The target is a DUF59 domain-containing protein from unclassified Candidatus Peregrinibacteria, possibly just one domain of it.

Target sequence: MPAKKTKTSKAKKEFPRPKAQRTEPYWKELNKVIDPELNIGLVDLGLIYDIDVRKDGSAVVVMTLTTPSCPVGPQLISDVEDKMLLQKDIKKVCTEIVWDPFWSDEMVDPAIKAMIWGD

Starting nanobody (VHH), numbered sequentially along the chain: QVQLVESGGGLVRTGGSLRLSCAASGSLGNHKYFKWYRQAPGLQREWIATIKSPDGIRYASSVEGRFTGSRENEETVYLYLNNLEPEDTAVYYCEVLDRRTHEDYWGQGTQVTVSS

All structures and binding outcomes here are computed predictions, and none comes from an experiment.

## Candidate 1: G56R and R99Y

The starting nanobody is the first parent, the best design so far against which a candidate is judged. This candidate combines the replacements G56R in CDR2 and R99Y in CDR3. The parent cannot be placed reliably on the target, so neither old residue has known contacts.

The pair comes out behind in the prediction and is dropped. Its placement is also uncertain, and the loss cannot be assigned to either replacement.

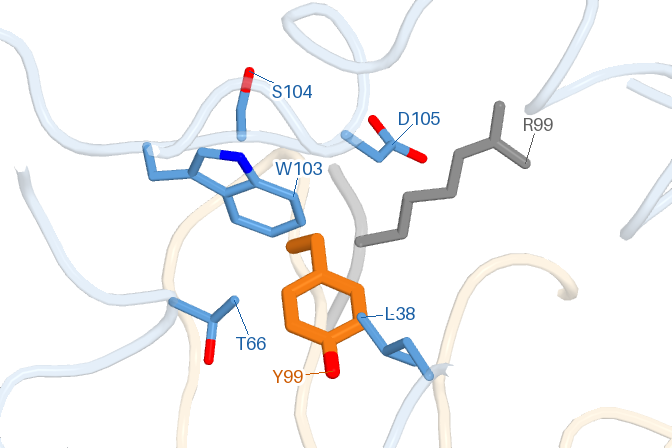
R99Y with target L38, T66 and W103, the old binder overlaid on the new pose; in the close-ups, old side chains are gray, new ones orange and target residues blue. These views use one predicted model apiece and draw its polar contacts as dashes; the text follows the consensus of the predictions, so the two can differ.

## Candidate 2: Y33L and E95Y

Y33L swaps an aromatic ring in CDR1 for a branched aliphatic chain, while E95Y exchanges a negative charge in CDR3 for a ring. Neither old residue has an established partner.

Predicted affinity decreases. No dependable binding mode emerges to show which replacement is responsible.

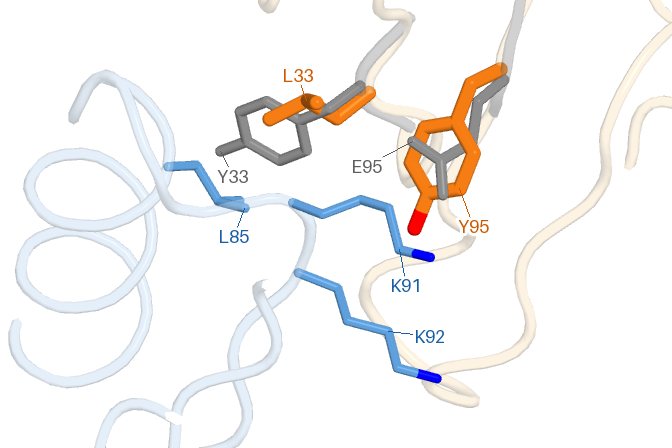
Y33L and E95Y with target L85, K91 and K92, the old binder overlaid on the new pose.

## Candidate 3: L97W

L97W puts the largest aromatic side chain in place of a CDR3 leucine whose contacts are undefined.

The candidate is inferior by the score. The added hydrophobic surface does not settle the nanobody on a site, and there are no trustworthy contacts to explain the loss.

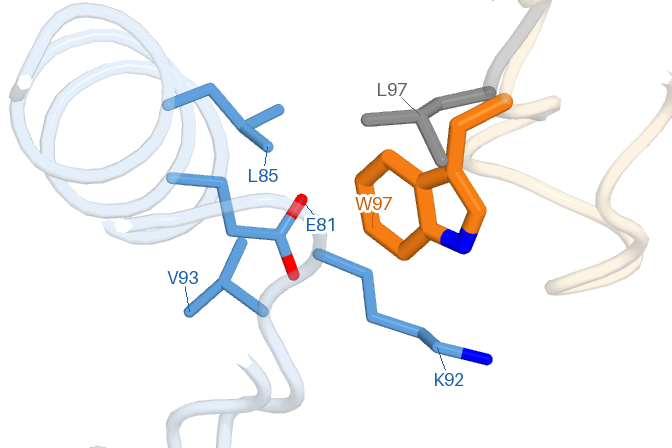
L97W with target E81, L85, K92 and V93, the old binder overlaid on the new pose.

## Candidate 4: Y33W and T50M

Y33W enlarges the CDR1 ring, and T50M trades a small hydroxyl-bearing residue in CDR2 for a long nonpolar one. What the old residues touch is unknown.

The result is a predicted loss. The complex remains unresolved, and the two effects cannot be separated.

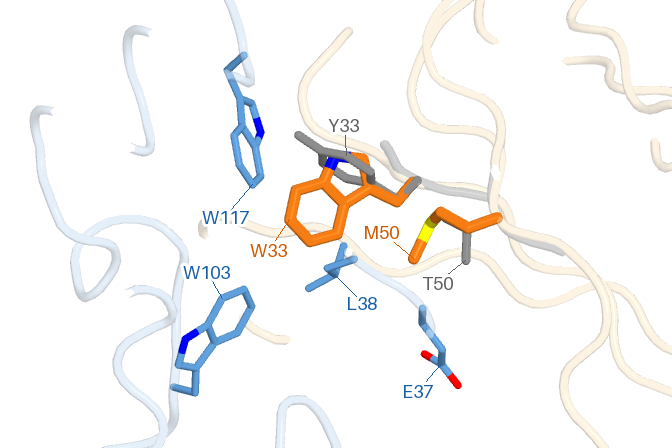
Y33W and T50M with target E37, L38, W103 and W117, the old binder overlaid on the new pose.

## Candidate 5: Y33S and R99I

Y33S removes the CDR1 ring but keeps a hydroxyl, and R99I makes a charged CDR3 position hydrophobic. Again, the parent offers no reliable contacts for either.

Together they come out behind in the prediction. With the pose still in doubt, the cause is unclear, and the starting nanobody remains the parent.

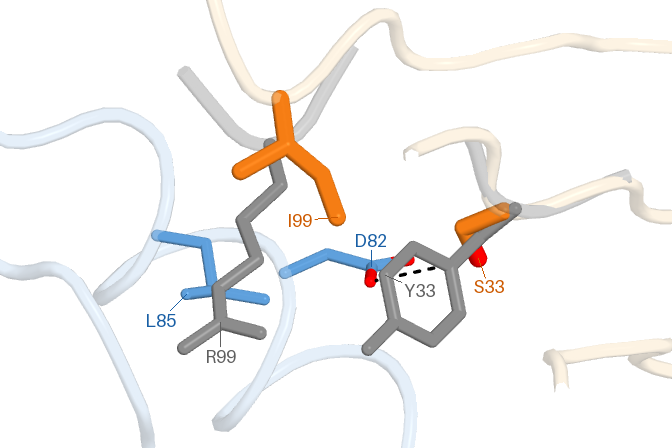
Y33S and R99I with target D82 and L85, the old binder overlaid on the new pose.

## Candidate 6: R99K

R99K keeps the positive charge in CDR3 but carries it on a compact amine instead of a broad guanidinium group. The arginine has no assigned partners.

Predicted affinity increases, and this candidate becomes the parent. The nanobody now adopts a credible pose, in which K99 forms a salt bridge with target D82, hydrogen-bonds to target S78 and lies against target E81 and L85. A positive charge suits this acidic patch. Since arginine is also positive, lysine's slimmer shape may be what matters.

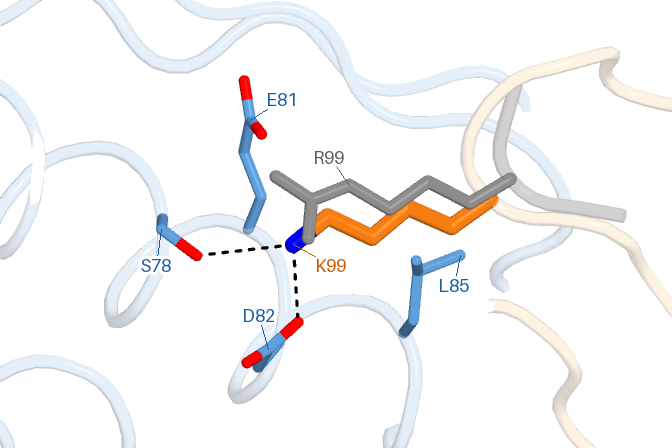
R99K with target S78, E81, D82 and L85.

## Candidate 7: H102L

In CDR3, H102L replaces a polar ring with a hydrophobic branch. The histidine rests against target K92.

A large predicted loss follows, and the binding mode becomes uncertain again. Leucine may be a poor neighbor for the lysine, or this parent's pose may simply be easy to upset.

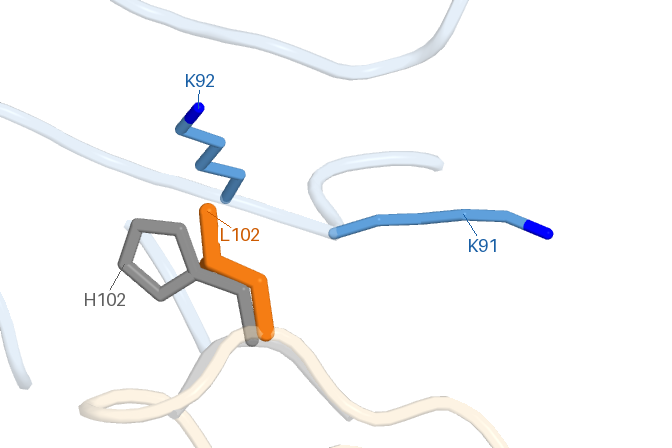
H102L with target K91 and K92, the variant overlaid on the parent's pose.

## Candidate 8: H102G

H102G removes altogether the CDR3 side chain that touches target K92.

This candidate is far inferior by the score and cannot be positioned with confidence. Glycine gives up contact surface and loosens the backbone, so this parent may depend on the histidine to steady its loop against the target.

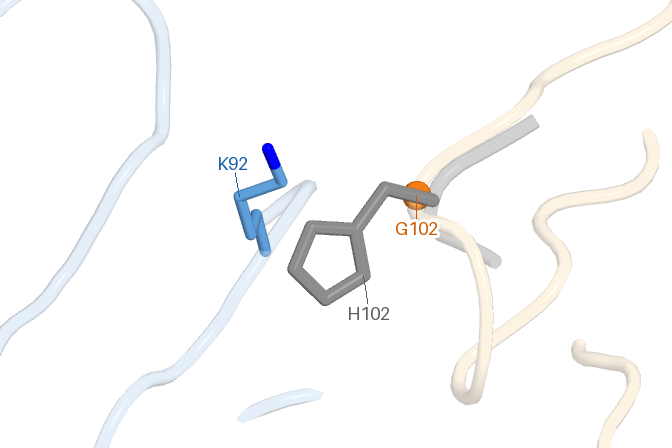
H102G with target K92.

## Candidate 9: T50L

T50L introduces a larger, nonpolar side chain into CDR2. The threonine hydrogen-bonds to the backbone of target L86 and also nestles against that residue.

Predicted affinity decreases sharply, leaving no reliable pose. Leucine might seem a natural partner for another leucine, but it has no side-chain hydroxyl for hydrogen bonding and may also crowd the site.

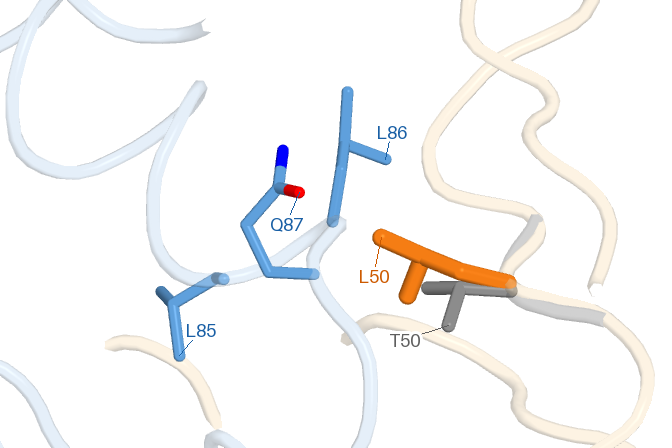
T50L with target L85, L86 and Q87, the variant overlaid on the parent's pose.

## Candidate 10: Y33M

Y33M substitutes a flexible chain for the CDR1 ring. The tyrosine hydrogen-bonds to target D82 and covers target D82, L85 and L86.

The candidate comes out far behind in the prediction, and its placement is no longer secure. Methionine gives up both the hydroxyl and the flat, rigid ring, so this replacement alone cannot show which matters more.

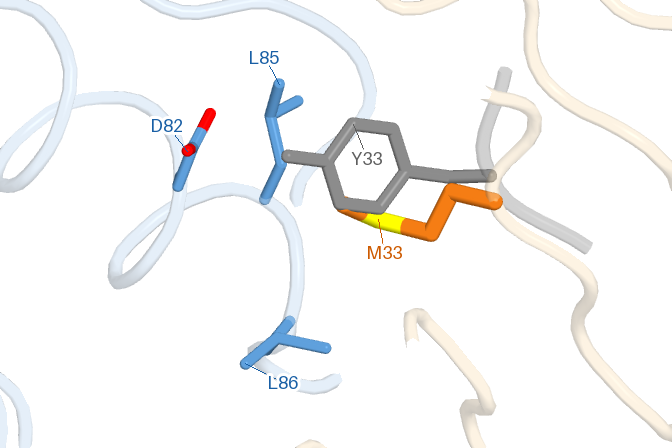
Y33M with target D82, L85 and L86.

## Candidate 11: T50I

T50I preserves threonine's branching next to the backbone while making the CDR2 side chain larger and nonpolar. The old residue both touches target L86 and hydrogen-bonds to its backbone.

Here the predicted loss is large, with no convincing complex. Branching evidently does not suffice, which leaves the missing hydroxyl or the extra bulk as likely causes.

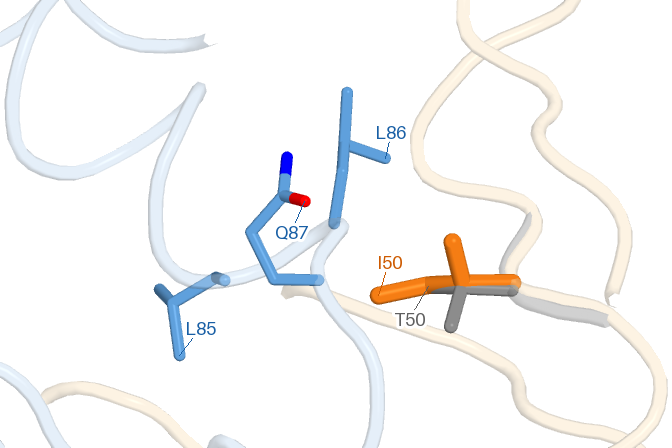
T50I with target L85, L86 and Q87, the variant overlaid on the parent's pose.

## Candidate 12: T50P

T50P places a backbone-locking ring where the CDR2 threonine contacts target L86 and bonds to its main chain.

By the score it is much inferior, and the pose dissolves into uncertainty. Proline also lacks the hydroxyl, and it may distort the nanobody's local backbone as well.

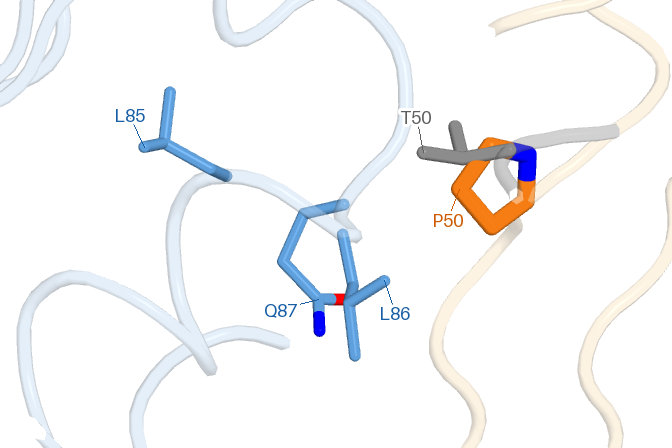
T50P with target L85, L86 and Q87, the variant overlaid on the parent's pose.

## Candidate 13: K52L and R58K

Both replacements lie in CDR2. K52L changes a lysine that only grazes target D82 and L86. R58K changes an arginine that forms a salt bridge with target E29 and both touches and hydrogen-bonds to target Q87.

The pair brings a large predicted gain and is carried forward in the new parent. L52 fits against target D82, L85 and L86. K58 keeps the E29 salt bridge and lies along target L86 and Q87, without the hydrogen bond. Elsewhere, nanobody Y33 gives up its bond to target D82 and its contact with L86, and bonds to the backbone of target K91 instead. Nanobody K99 loses its bond to target S78.

Covering the target's two helical leucines with a nonpolar side chain plausibly outweighs the lost hydrogen bonds, although neither replacement is tested alone.

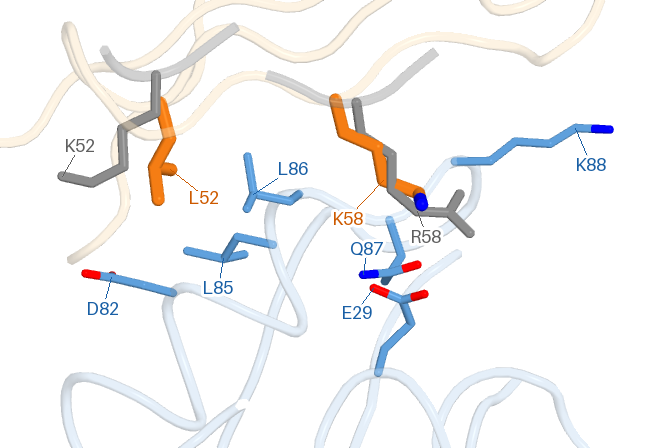
K52L and R58K with target E29, D82, L85, L86, Q87 and K88.

## Candidate 14: L52I

L52I moves the branch of this CDR2 side chain closer to the backbone. The leucine sits against target D82, L85 and L86.

Predicted affinity decreases, so leucine stays. Isoleucine reaches the same residues, but nanobody K35 loses its hydrogen bond to the backbone of target L85, and nanobody L97 loses contact with target K91. The altered shape probably shifts how the whole nanobody sits.

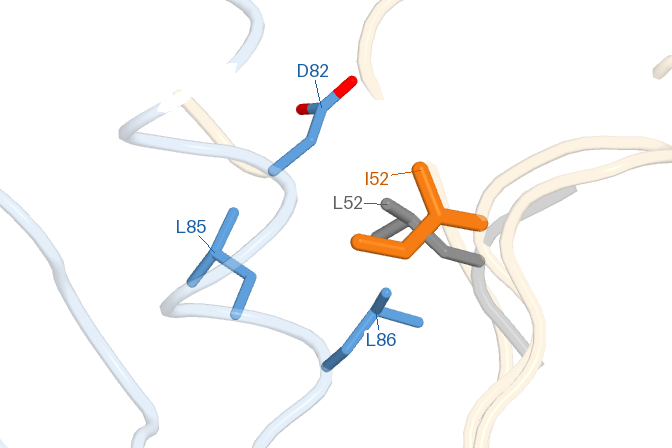
L52I with target D82, L85 and L86.

## Candidate 15: D104P

D104P exchanges an acidic CDR3 residue for proline. The aspartate makes only marginal contact with target K91.

The candidate falls far behind in the prediction and has no well-defined pose. So light a contact hardly explains this. Proline may reshape the base of CDR3, or the negative charge may help near the target's lysines.

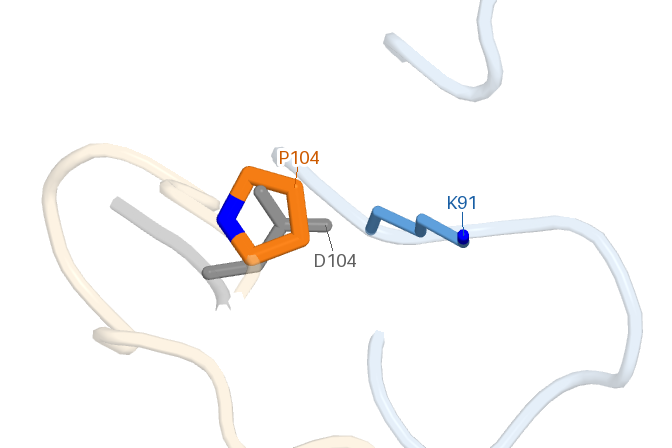
D104P with target K91, the variant overlaid on the parent's pose.

## Candidate 16: Y33F

Y33F removes only the hydroxyl from the CDR1 ring. In the current parent, the tyrosine lies against target L85 and hydrogen-bonds to the backbone of target K91.

This one is superior by the score and takes over as parent. F33 retains the L85 contact without the hydrogen bond. A partly buried hydroxyl must shed water, and its bond may not have repaid that cost. Together with the methionine result in an earlier parent, this suggests that the ring is the useful part.

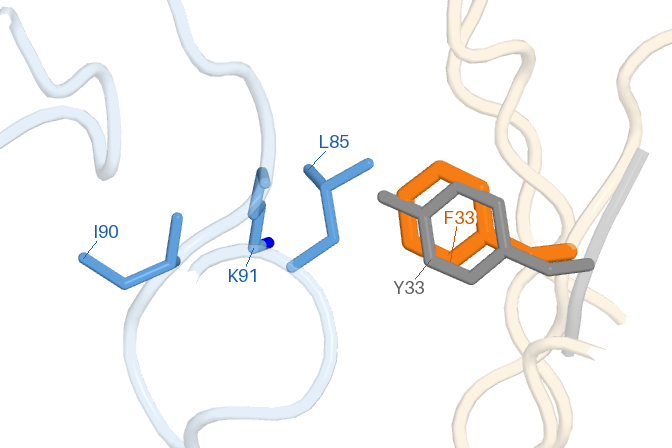
Y33F with target L85, I90 and K91.

## Candidate 17: L97I

L97I changes the shape, but not the size, of a CDR3 side chain that leans on target K91.

The prediction shows a loss, and the parent is kept. I97 still touches target K91, and nanobody F33 now does too, but nanobody K99 parts from target L85. Branching near the backbone may nudge CDR3 into a poorer fit.

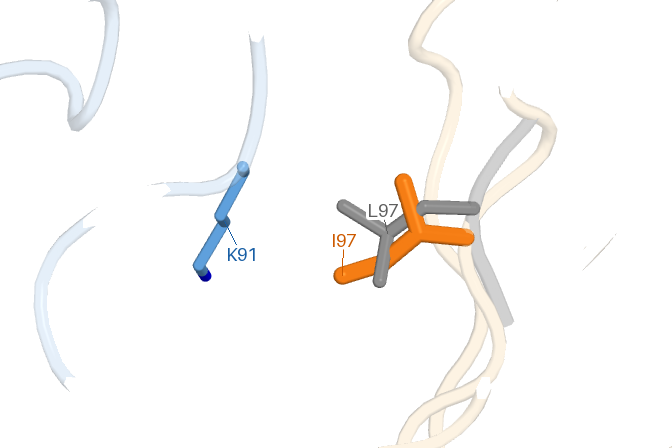
L97I with target K91.

## Candidate 18: H102G

H102G returns, now in a parent that also carries K52L, R58K and Y33F. The CDR3 histidine still contacts target K92.

Predicted affinity is essentially unchanged, and the parent stays. G102 merely brushes target K91 and K92. Nanobody F33 gains contact with target K91, while nanobody E95 loses its packing there and K99 loses its salt bridge to target D82. The improved interface may now hold the pose without the histidine, a reminder that a replacement's effect depends on its background.

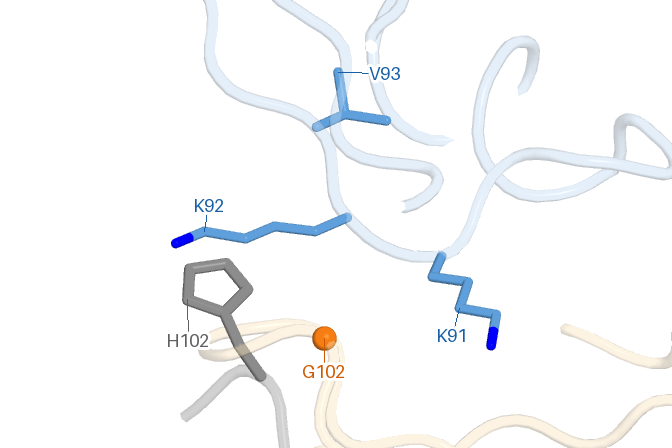
H102G with target K91, K92 and V93.

## Candidate 19: T50V

T50V keeps nearly the same size and shape in CDR2, swapping a hydroxyl for a methyl group. The threonine still touches target L86 and hydrogen-bonds to its backbone.

Predicted affinity decreases steeply, and the nanobody can no longer be placed reliably. Bulk can hardly be blamed here, so the hydrogen bond is the likeliest reason that leucine, isoleucine, proline and valine all fare badly.

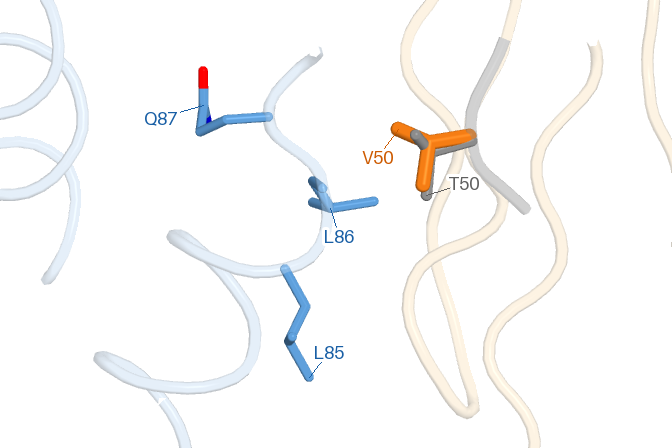
T50V with target L85, L86 and Q87, the variant overlaid on the parent's pose.

## What the predictions favor

The best design overall is candidate 16, which carries Y33F, K52L, R58K and R99K. It comes out far ahead of the starting nanobody in the prediction, with a confidently modelled interface.

Final sequence: QVQLVESGGGLVRTGGSLRLSCAASGSLGNHKFFKWYRQAPGLQREWIATILSPDGIKYASSVEGRFTGSRENEETVYLYLNNLEPEDTAVYYCEVLDKRTHEDYWGQGTQVTVSS

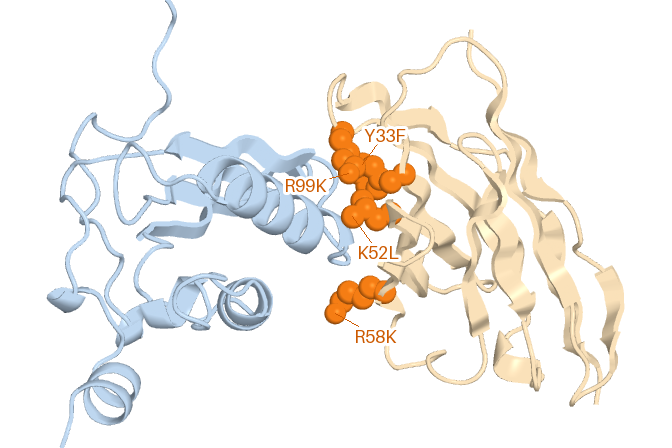
The final complex, with the target pale blue, the binder pale orange and side chains that differ from the start shown as orange spheres.

The predictions favor a binder that covers the target's helical L85 and L86 with well-fitted nonpolar side chains: phenylalanine at nanobody position 33 and leucine at 52. Beside them, polar groups engage the target's backbone. Nanobody T50 bonds to the main chain of target L86, and nanobody K35 to that of L85, Q87 and I90.

Around this center, the models favor complementary charges. Nanobody K99 pairs with target D82, K58 with target E29, and E95 with target K91. Nanobody L97 adds packing against target K91, framework W47 against target K88, and H102 against target K92, although the histidine appears dispensable in the final background.

The predictions argue against removing the hydroxyl at nanobody position 50, trading the ring at 33 for a flexible chain, using isoleucine for leucine at 52 or 97, and placing proline at 104. Hydrogen bonds appear unequal in value here: the one from Y33 can be given up with a predicted gain, while the one from T50 is the one to preserve.